# Reshaping a nanobody against a Roadblock/LAMTOR2 domain protein

The target was a Roadblock/LAMTOR2 domain-containing protein from Opitutaceae: MQPDGSVAGEVLGAVIEMPSGGGYDTLAAYADGTARYLNFSGKAIFWDQPDEKIKALCKSLIDSTIPASGAARPRTTLSLPKGDAQVTLLTRSGNYVIVNPPQSVVEAGAALMIEMMNGVKQGKNAPAPKKED

The starting binder was a nanobody: QVQLQESGGGLVQPGGSLRLSCAASGRISDAVYLSWFRQAPGKEREFVAVAVIKTGSTFYADSVQGRFTVSRDDAKNTVYLQMNSLKPEDTAVYYCAILTRMSIRNYYPYWGQGTQVTVSA

The predicted pose of the binder on its target:
């Protein structure tokens, strides 16, 4: 028997929402190695270009949520957290949220965010995706 | 298939200790994470601790860090949660879970039945 609301199926992405500067910072990482960052002031990074380190950090962030996935519950609202950090697990069967996730999740998110910012400074971030083969 | 049974819960005074056990039966060779969760009345289930089978690494929720320790006895197929310096806010039903790998990023959790821990004067 499984407790109600348990995450089932493949986790395809993770979205961290963290209190910052009177608002929230949001970091989304996807299994395909794409990522999105939006800070409290509205500045954004849209990471779509292939990069092995970014892909590994996205995977690391997603993997960091799995040990705690048994504490996740279905996310029924799009509202921002009220002063708490949270991480949302994206699955084919729906989205699941963990409020106040383990520090390992926060640390994995910070590592990805730092690498994304460094990549922008080095000119690695790309415009909107093109059709590529 | 994996079946899990927790034991070792009970009533304890603040500052006391308990050791929870989670006995596994069946094949656990596909297990990746050995996790503990808890659920207090009227609250959502929360993460407590995990042991990563391949590396032996352990991670804890901030609320229990330094007080709780997860360990294993592979010969007995048993996972333990040593709980020290217990507080009234640790009162909950405690669940063990073993997360097994189905495919890339796809894990299947096996859950125990739960064991009650009550911390009160």
């Amino acid at each position: 028997m499984q407790p109600d609301g348990s995450v089932a199926g493949e986790v395809l992405g993770a979205v961290i929402e963290m209190p910052s500067g009177g608002g929230y910072d949001t970091l989304a990482a996807y299994a395909d190695g794409t990522a999105r960052y939006l800070n409290f002031s509205g500045k954004a990074i849209f990471w779509d270009q292939p990069d092995e380190k970014i892909k590994a950090l996205c995977k690391s962030l997603i993997d960091s949520t799995i040990p705690a996935s048994g504490a996740a519950r279905p996310r029924t609202t799009l509202s921002l957290p009220k002063g708490d950090a949270q991480v949302t697990l994206l699955t084919r069967s729906g989205n699941y949220v963990i409020v106040n996730p383990p520090q390992s999740v926060v640390e994995a998110g910070a590592a990805l965010m730092i690498e994304m910012m460094n990549g922008v400074k080095q000119g690695k971030n790309a415009p909107a995706p093109k059709k590529e083969d | 298939q994996v079946q899990l049974q927790e034991s070792g819960g009970g009533l304890v005074q603040p500052g006391g200790s308990l050791r929870l056990s989670c006995a596994a039966s069946g094949r656990i060779s596909d297990a990746v994470y050995l996790s503990w969760f808890r659920q207090a009345p009227g609250k959502e289930r929360e993460f407590v601790a995990v042991a990563v089978i391949k590396t032996g690494s352990t991670f804890y929720a901030d609320s229990v860090q330094g007080r709780f320790t997860v360990s294993r006895d592979d010969a007995k197929n048993t996972v333990y949660l040593q709980m020290n310096s217990l507080k009234p806010e640790d009162t909950a039903v405690y669940y063990c879970a073993i997360l097994t790998r189905m495919s890339i990023r796809n894990y299947y959790p096996y859950w125990g039945q739960g064991t009650q821990v009550t911390v009160s004067a």

All structures and binding changes here were computed predictions, not measurements. Numbering runs sequentially along each chain, without an antibody scheme.

The site combined a helical stretch of the target around Ile66 and Pro67 with loops, notably Gln2 to Val11. The nanobody met it with all three CDR loops and several framework residues. Mutations always refer to the binder, whose starting sequence was the first running best.

## 1. S35Y and N106H

Ser35 in CDR1 hydrogen-bonded to the backbone of target Pro67, while Asn106 in CDR3 lay against target Gly9 and Glu10. Predicted binding deteriorated sharply versus the running best. No reliable pose emerged. Tyrosine may have been too bulky for serine's place, though either mutation could be responsible.

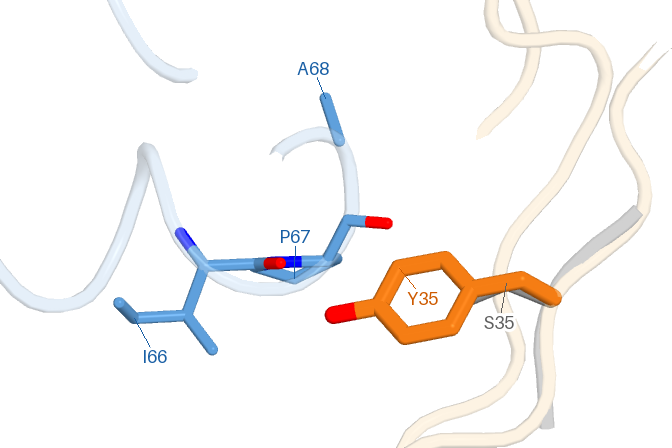
S35Y overlaid on the earlier pose, with the old side chain gray, the new one orange, and target Ile66, Pro67 and Ala68 blue. In every panel, a dashed line is a polar contact in that particular model; the discussion ignores those that don't recur across predictions.

## 2. Y33M and R105N

Tyr33 in CDR1 covered target Ile66 and Pro67. Arg105 in CDR3 formed a salt bridge with target Glu10, touched Ala31 and hydrogen-bonded to the Val11 backbone. The pair yielded a far looser predicted binder. It could not be placed confidently, perhaps because an aromatic face and a charge pair went together.

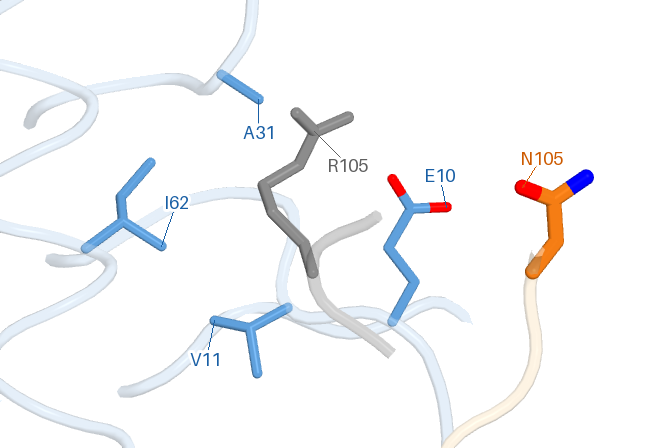
R105N overlaid on the earlier pose, near target Glu10, Val11 and Ala31.

## 3. I104V and N106T

In CDR3, Ile104 grazed target Glu10, and Asn106 rested on Gly9 and Glu10. Under these mutations, predicted affinity went down. The pose was uncertain, leaving the cause unclear.

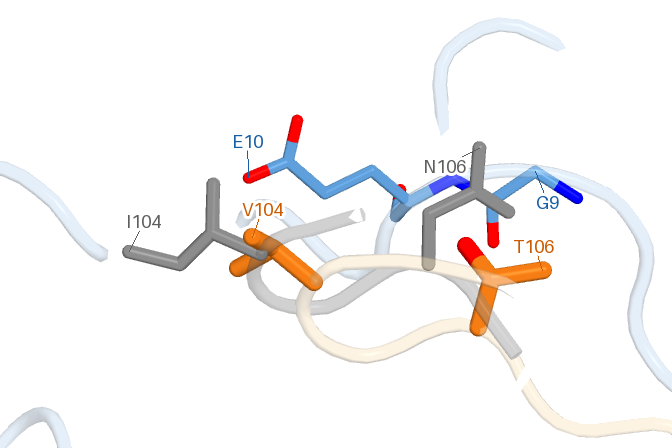
I104V and N106T beside target Gly9 and Glu10.

## 4. L99A and R105N

Leu99 in CDR3 touched target Ile66, while Arg105 held Glu10, Val11 and Ala31. The mutant was expected to fall far short of the running best. Its placement was unreliable, but shortening both side chains plausibly cost hydrophobic contact and the salt bridge.

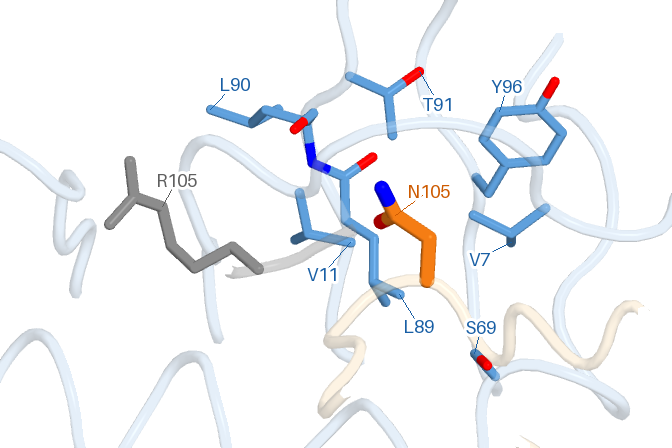
R105N overlaid on the earlier pose, with target residues including Val7, Val11 and Ser69.

## 5. Y107F

Tyr107 in CDR3 leaned on target Ile66, and phenylalanine removed only its hydroxyl. What this did, basically, was reduce predicted binding. No dependable pose resulted. The hydroxyl apparently mattered, although the starting contacts did not show why.

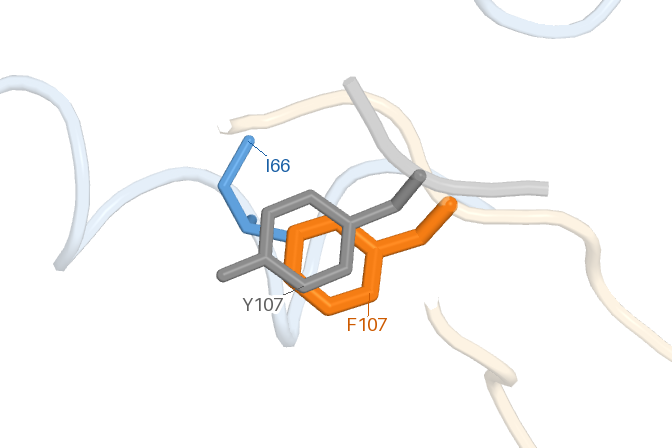
Y107F beside target Ile66.

## 6. V50T and L99F

Val50 in CDR2 touched target Pro67, and Leu99 touched the neighboring Ile66. Modelled binding deteriorated, with no clear pose. Either a small polar group against proline or an oversized ring against isoleucine could have disturbed this hydrophobic patch.

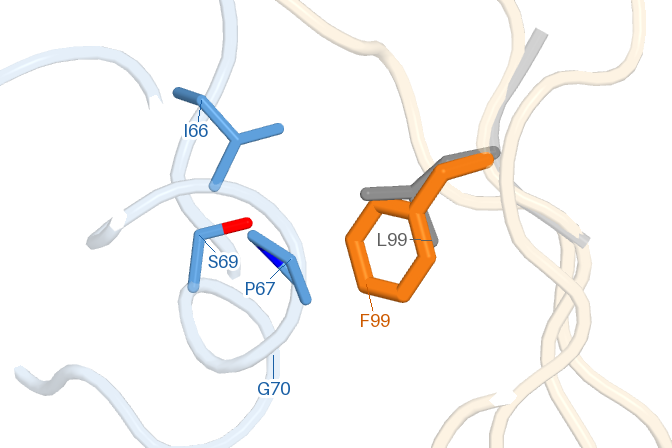
L99F overlaid on the earlier pose, near target Ile66 and Pro67.

## 7. I104V and R105N

Ile104 only brushed target Glu10, the salt-bridge partner of Arg105. These mutations yielded a looser predicted binder. Its pose was unresolved. Every mutant carrying R105N had fared worse, suggesting asparagine was a poor substitute, though it was never tested alone.

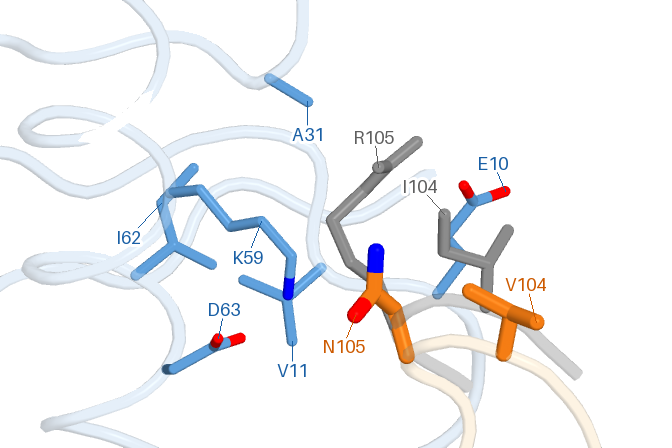
R105N and I104V near target Glu10, Val11, Ala31 and Lys59.

## 8. R105F and P109V

Arg105 engaged target Glu10, Val11 and Ala31, while Pro109 in CDR3 scarcely reached Gln2. Computed affinity went down steeply. With no trustworthy pose, losing arginine's polar contacts could not be separated from losing proline's restraint on the loop.

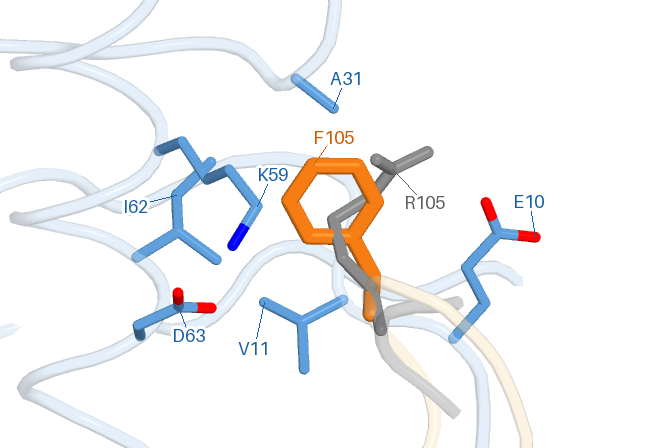
R105F near target Glu10, Val11, Ala31 and Ile62.

## 9. L99I and Y108K

Leu99 sat on target Ile66, and Tyr108 in CDR3 skimmed Gln2. This mutant was expected to surpass the running best, and both mutations were carried forward.

Ile99 reached both Ile66 and Pro67 of the target, Lys108 made no lasting contact, and binder Arg45 gained a hydrogen bond to target Ser6. Isoleucine branches closer to the backbone than leucine and may have fitted the helix better, although Y108K could also have contributed.

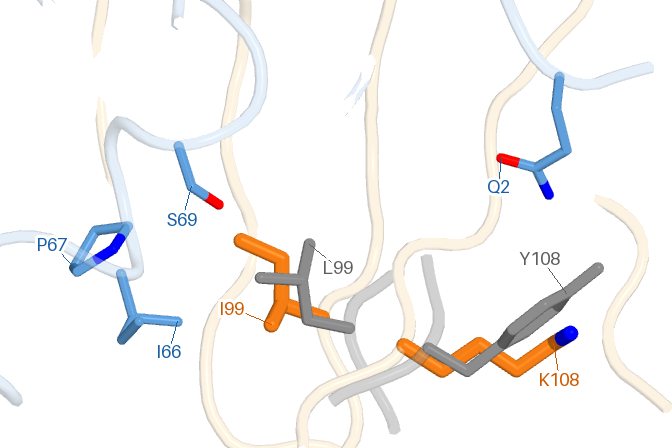
L99I and Y108K with target Gln2, Ile66 and Pro67.

## 10. I99L and N106R

Ile99 now spanned target Ile66 and Pro67, while Asn106 lay along Gly9 and Glu10, hydrogen-bonding to the latter's backbone. The effect was to reduce predicted binding.

Leu99 kept only Ile66, Arg106 merely grazed the target loop, and binder Arg45 lost its Ser6 bond. This fitted a preference for isoleucine, but the weakened loop contact could equally have mattered.

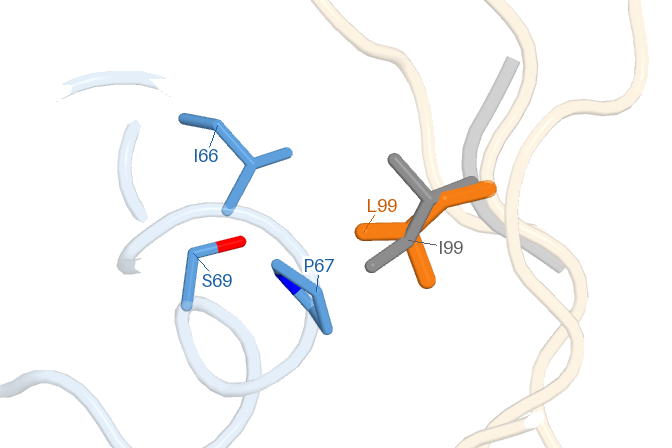
I99L beside target Ile66, Pro67 and Ser69.

## 11. I99A and P109W

Ile99 covered target Ile66 and Pro67, whereas Pro109 lightly touched Gln2 and Val7. Predicted binding deteriorated versus the running best.

Trp109 reached target Pro67 and Gly70 and hydrogen-bonded to Ser69, but Ala99 had no stable contact, and binder Arg45 again lost Ser6. The new ring apparently could not make up for those losses.

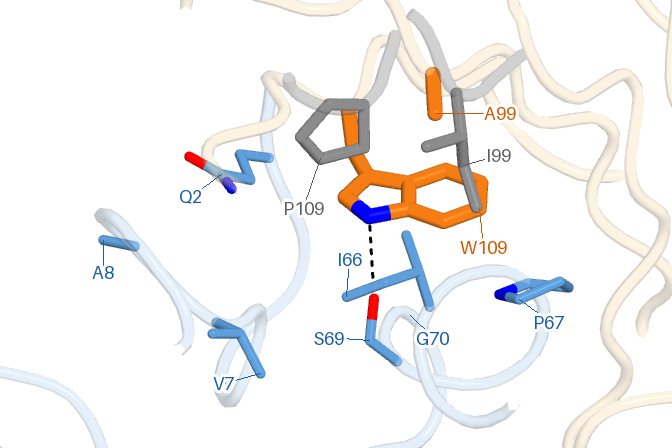
P109W and I99A with target Ile66, Pro67, Ser69 and Gly70.

## 12. V50Y and I104S

Val50 rested on target Pro67, and Ile104 had no consistent partner. The pair yielded a tighter predicted binder, which became the running best.

Tyr50 kept Pro67, reached target Pro102 and hydrogen-bonded to target Ser104. The binder's own Ser104 just brushed target Lys59. Elsewhere, binder Glu44 lost a salt bridge to Arg73, Arg45 its Ser6 bond, and Phe47 its Pro67 contact. Tyrosine's reach across two prolines may have outweighed these costs, though its effect was not isolated.

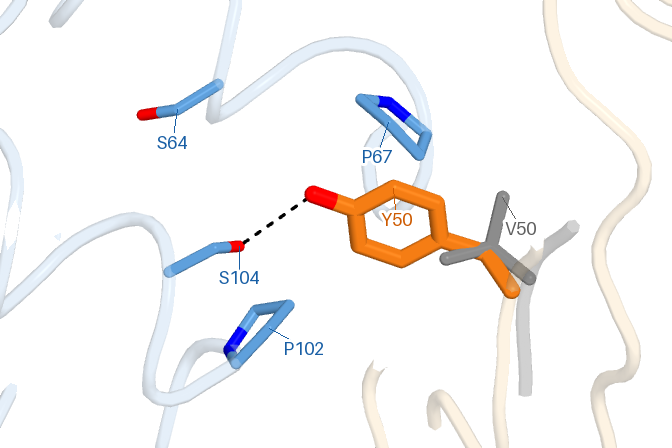
V50Y with target Pro67, Pro102 and Ser104.

## 13. R105Y

Arg105 still touched target Ala31 and paired with Glu10. Under R105Y, predicted affinity went up, and the mutation was kept.

Tyr105 gave up the salt bridge, settled against target Ala31, Lys59 and Ile62, and made a backbone hydrogen bond with Val11. Binder Tyr33 gained a hydrogen bond to the target's Asp63 backbone, Arg101 a salt bridge to Asp63, and Tyr107 a backbone bond to Gly9. The ring probably helped seat CDR3 as a whole. Aromaticity may not be the full story, since phenylalanine fared badly here, albeit alongside P109V in an earlier design.

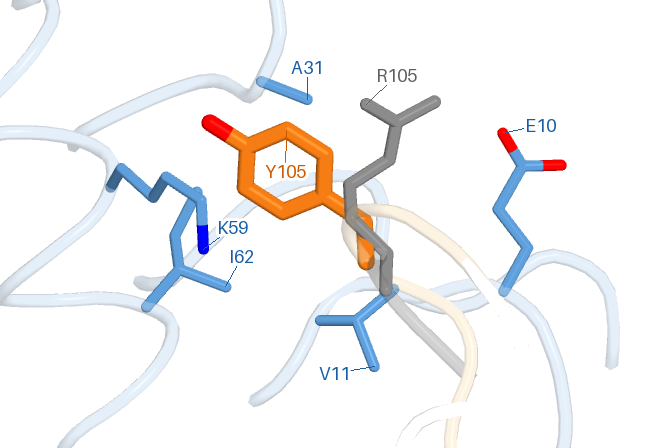
R105Y with target Glu10, Val11, Ala31, Lys59 and Ile62.

## 14. Y50F and Y107Q

Tyr50 spanned target Pro67 and Pro102 and bonded to Ser104. Tyr107 touched target Ile66 and hydrogen-bonded to Asp63 and Gly9. The mutant was expected to fall far below the running best. No convincing pose formed, plausibly because one position lost its hydroxyl and the other its ring.

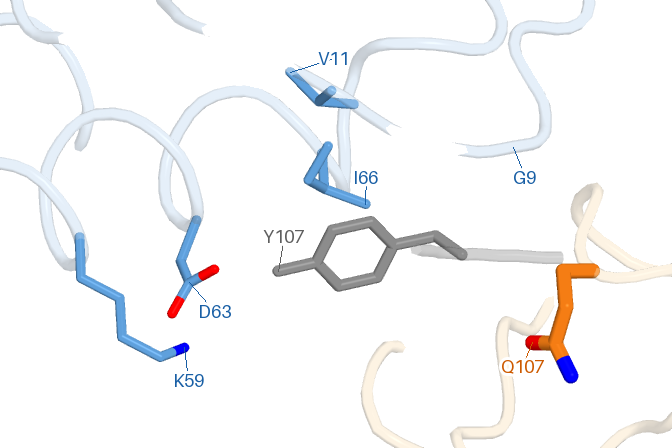
Y107Q overlaid on the earlier pose, near target Gly9, Asp63 and Ile66.

## 15. Y107D

Tyr107 linked target Gly9 in the loop to Asp63 and Ile66 in the helix. What aspartate did was greatly reduce predicted binding. The pose was uncertain, but a short acid would probably cover Ile66 poorly and repel Asp63.

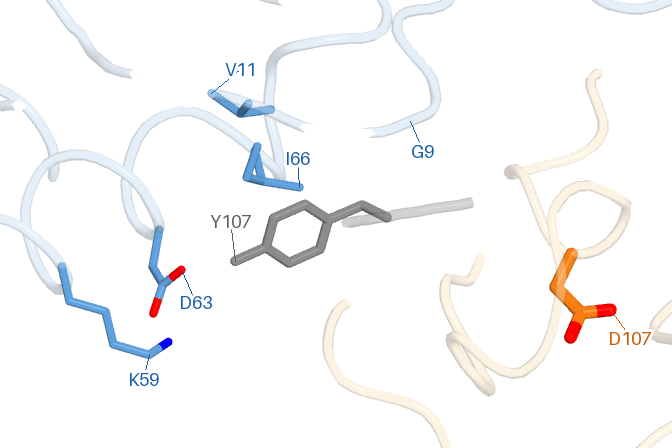
Y107D overlaid on the earlier pose, near target Gly9, Asp63 and Ile66.

## 16. K54S

Lys54 in CDR2 had no persistent target contact. Predicted binding held about steady, and the mutation was not kept. Ser54 also found no partner, suggesting a peripheral position, although binder Arg45 lost its bond to the target's Asp4 backbone.

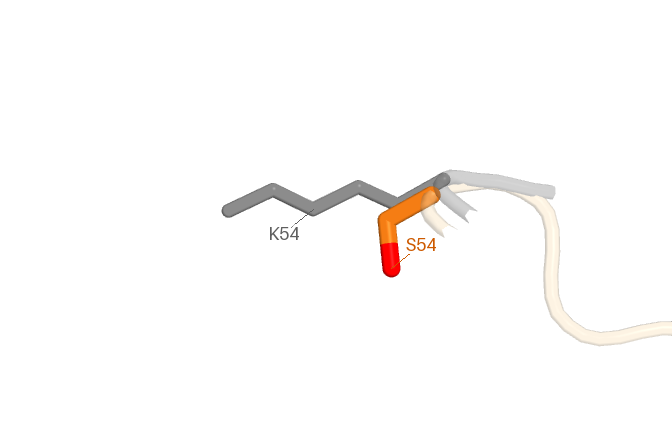
K54S, with no target residue near enough to draw.

## 17. R101G and P109V

Arg101 in CDR3 paired with target Asp63 while close to the like-charged Lys59, and Pro109 rested on target Ala8. These mutations yielded a looser predicted binder.

Gly101 made no stable contact, and Val109 only grazed target Ser69. Binder Tyr33 lost its Asp63 bond, and Asn106 left Gly9 and Glu10. Besides removing a salt bridge, adding glycine and dropping proline may have slackened CDR3.

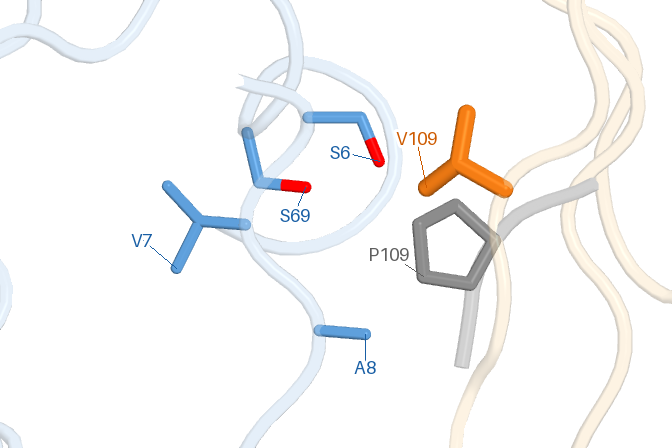
P109V with target Ser6, Val7, Ala8 and Ser69.

## 18. F59L and Y107R

Phe59 in CDR2 lay against target Ser104, and Tyr107 engaged Gly9, Asp63 and Ile66. Modelled affinity went down sharply, leaving no reliable pose. Arginine might in principle pair with Asp63, but it may not have replaced tyrosine's fit, and F59L could share the blame.

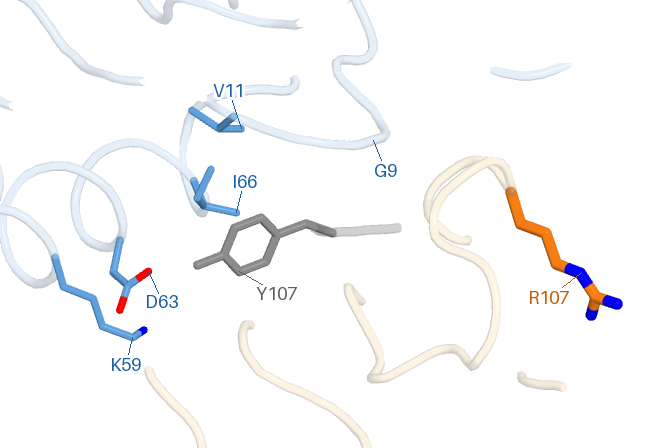
Y107R overlaid on the earlier pose, near target Lys59, Asp63 and Ile66.

## What this target wants

The best design was mutant 13, carrying V50Y, L99I, I104S, R105Y and Y108K. It had a confidently modelled interface and was predicted to bind far better than the start.

Its sequence: QVQLQESGGGLVQPGGSLRLSCAASGRISDAVYLSWFRQAPGKEREFVAYAVIKTGSTFYADSVQGRFTVSRDDAKNTVYLQMNSLKPEDTAVYYCAIITRMSSYNYKPYWGQGTQVTVSA

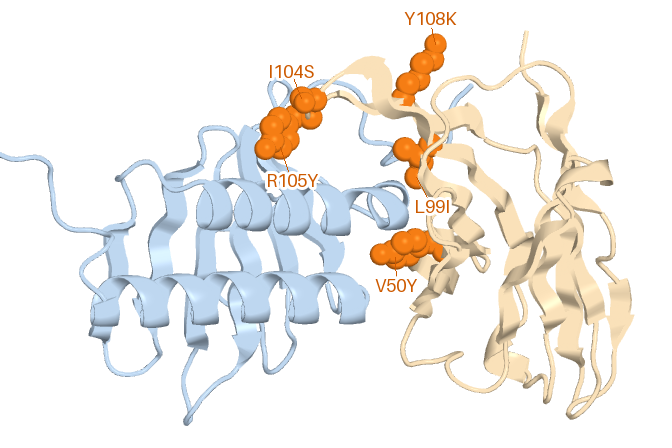
The final complex, with the target pale blue, the binder pale orange and the changed side chains as orange spheres.

The predictions favored close hydrophobic cover of target Ile66 and Pro67, supplied by binder Tyr33, Tyr50, Ile99 and Tyr107. Single mutations gave the clearest evidence: tyrosine was preferred to arginine at 105, and to phenylalanine or aspartate at 107. Support for isoleucine at 99 and tyrosine at 50 came from paired changes.

The favored design also retained a small hydrogen-bonding Ser35, Asn106 against the target loop, Arg101 opposite target Asp63, and Pro109. Framework residues Phe37, Glu44, Arg45, Phe47 and Trp111 made contacts but were never varied.

The predictions argued against replacing Tyr107 and, less directly, against alanine or phenylalanine at 99, asparagine at 105, bulk at 35, and substitutions at 106 or 109. Overall, they favored tyrosines that combine packing with hydrogen bonds, and a CDR3 that holds the target's loop and helix at once.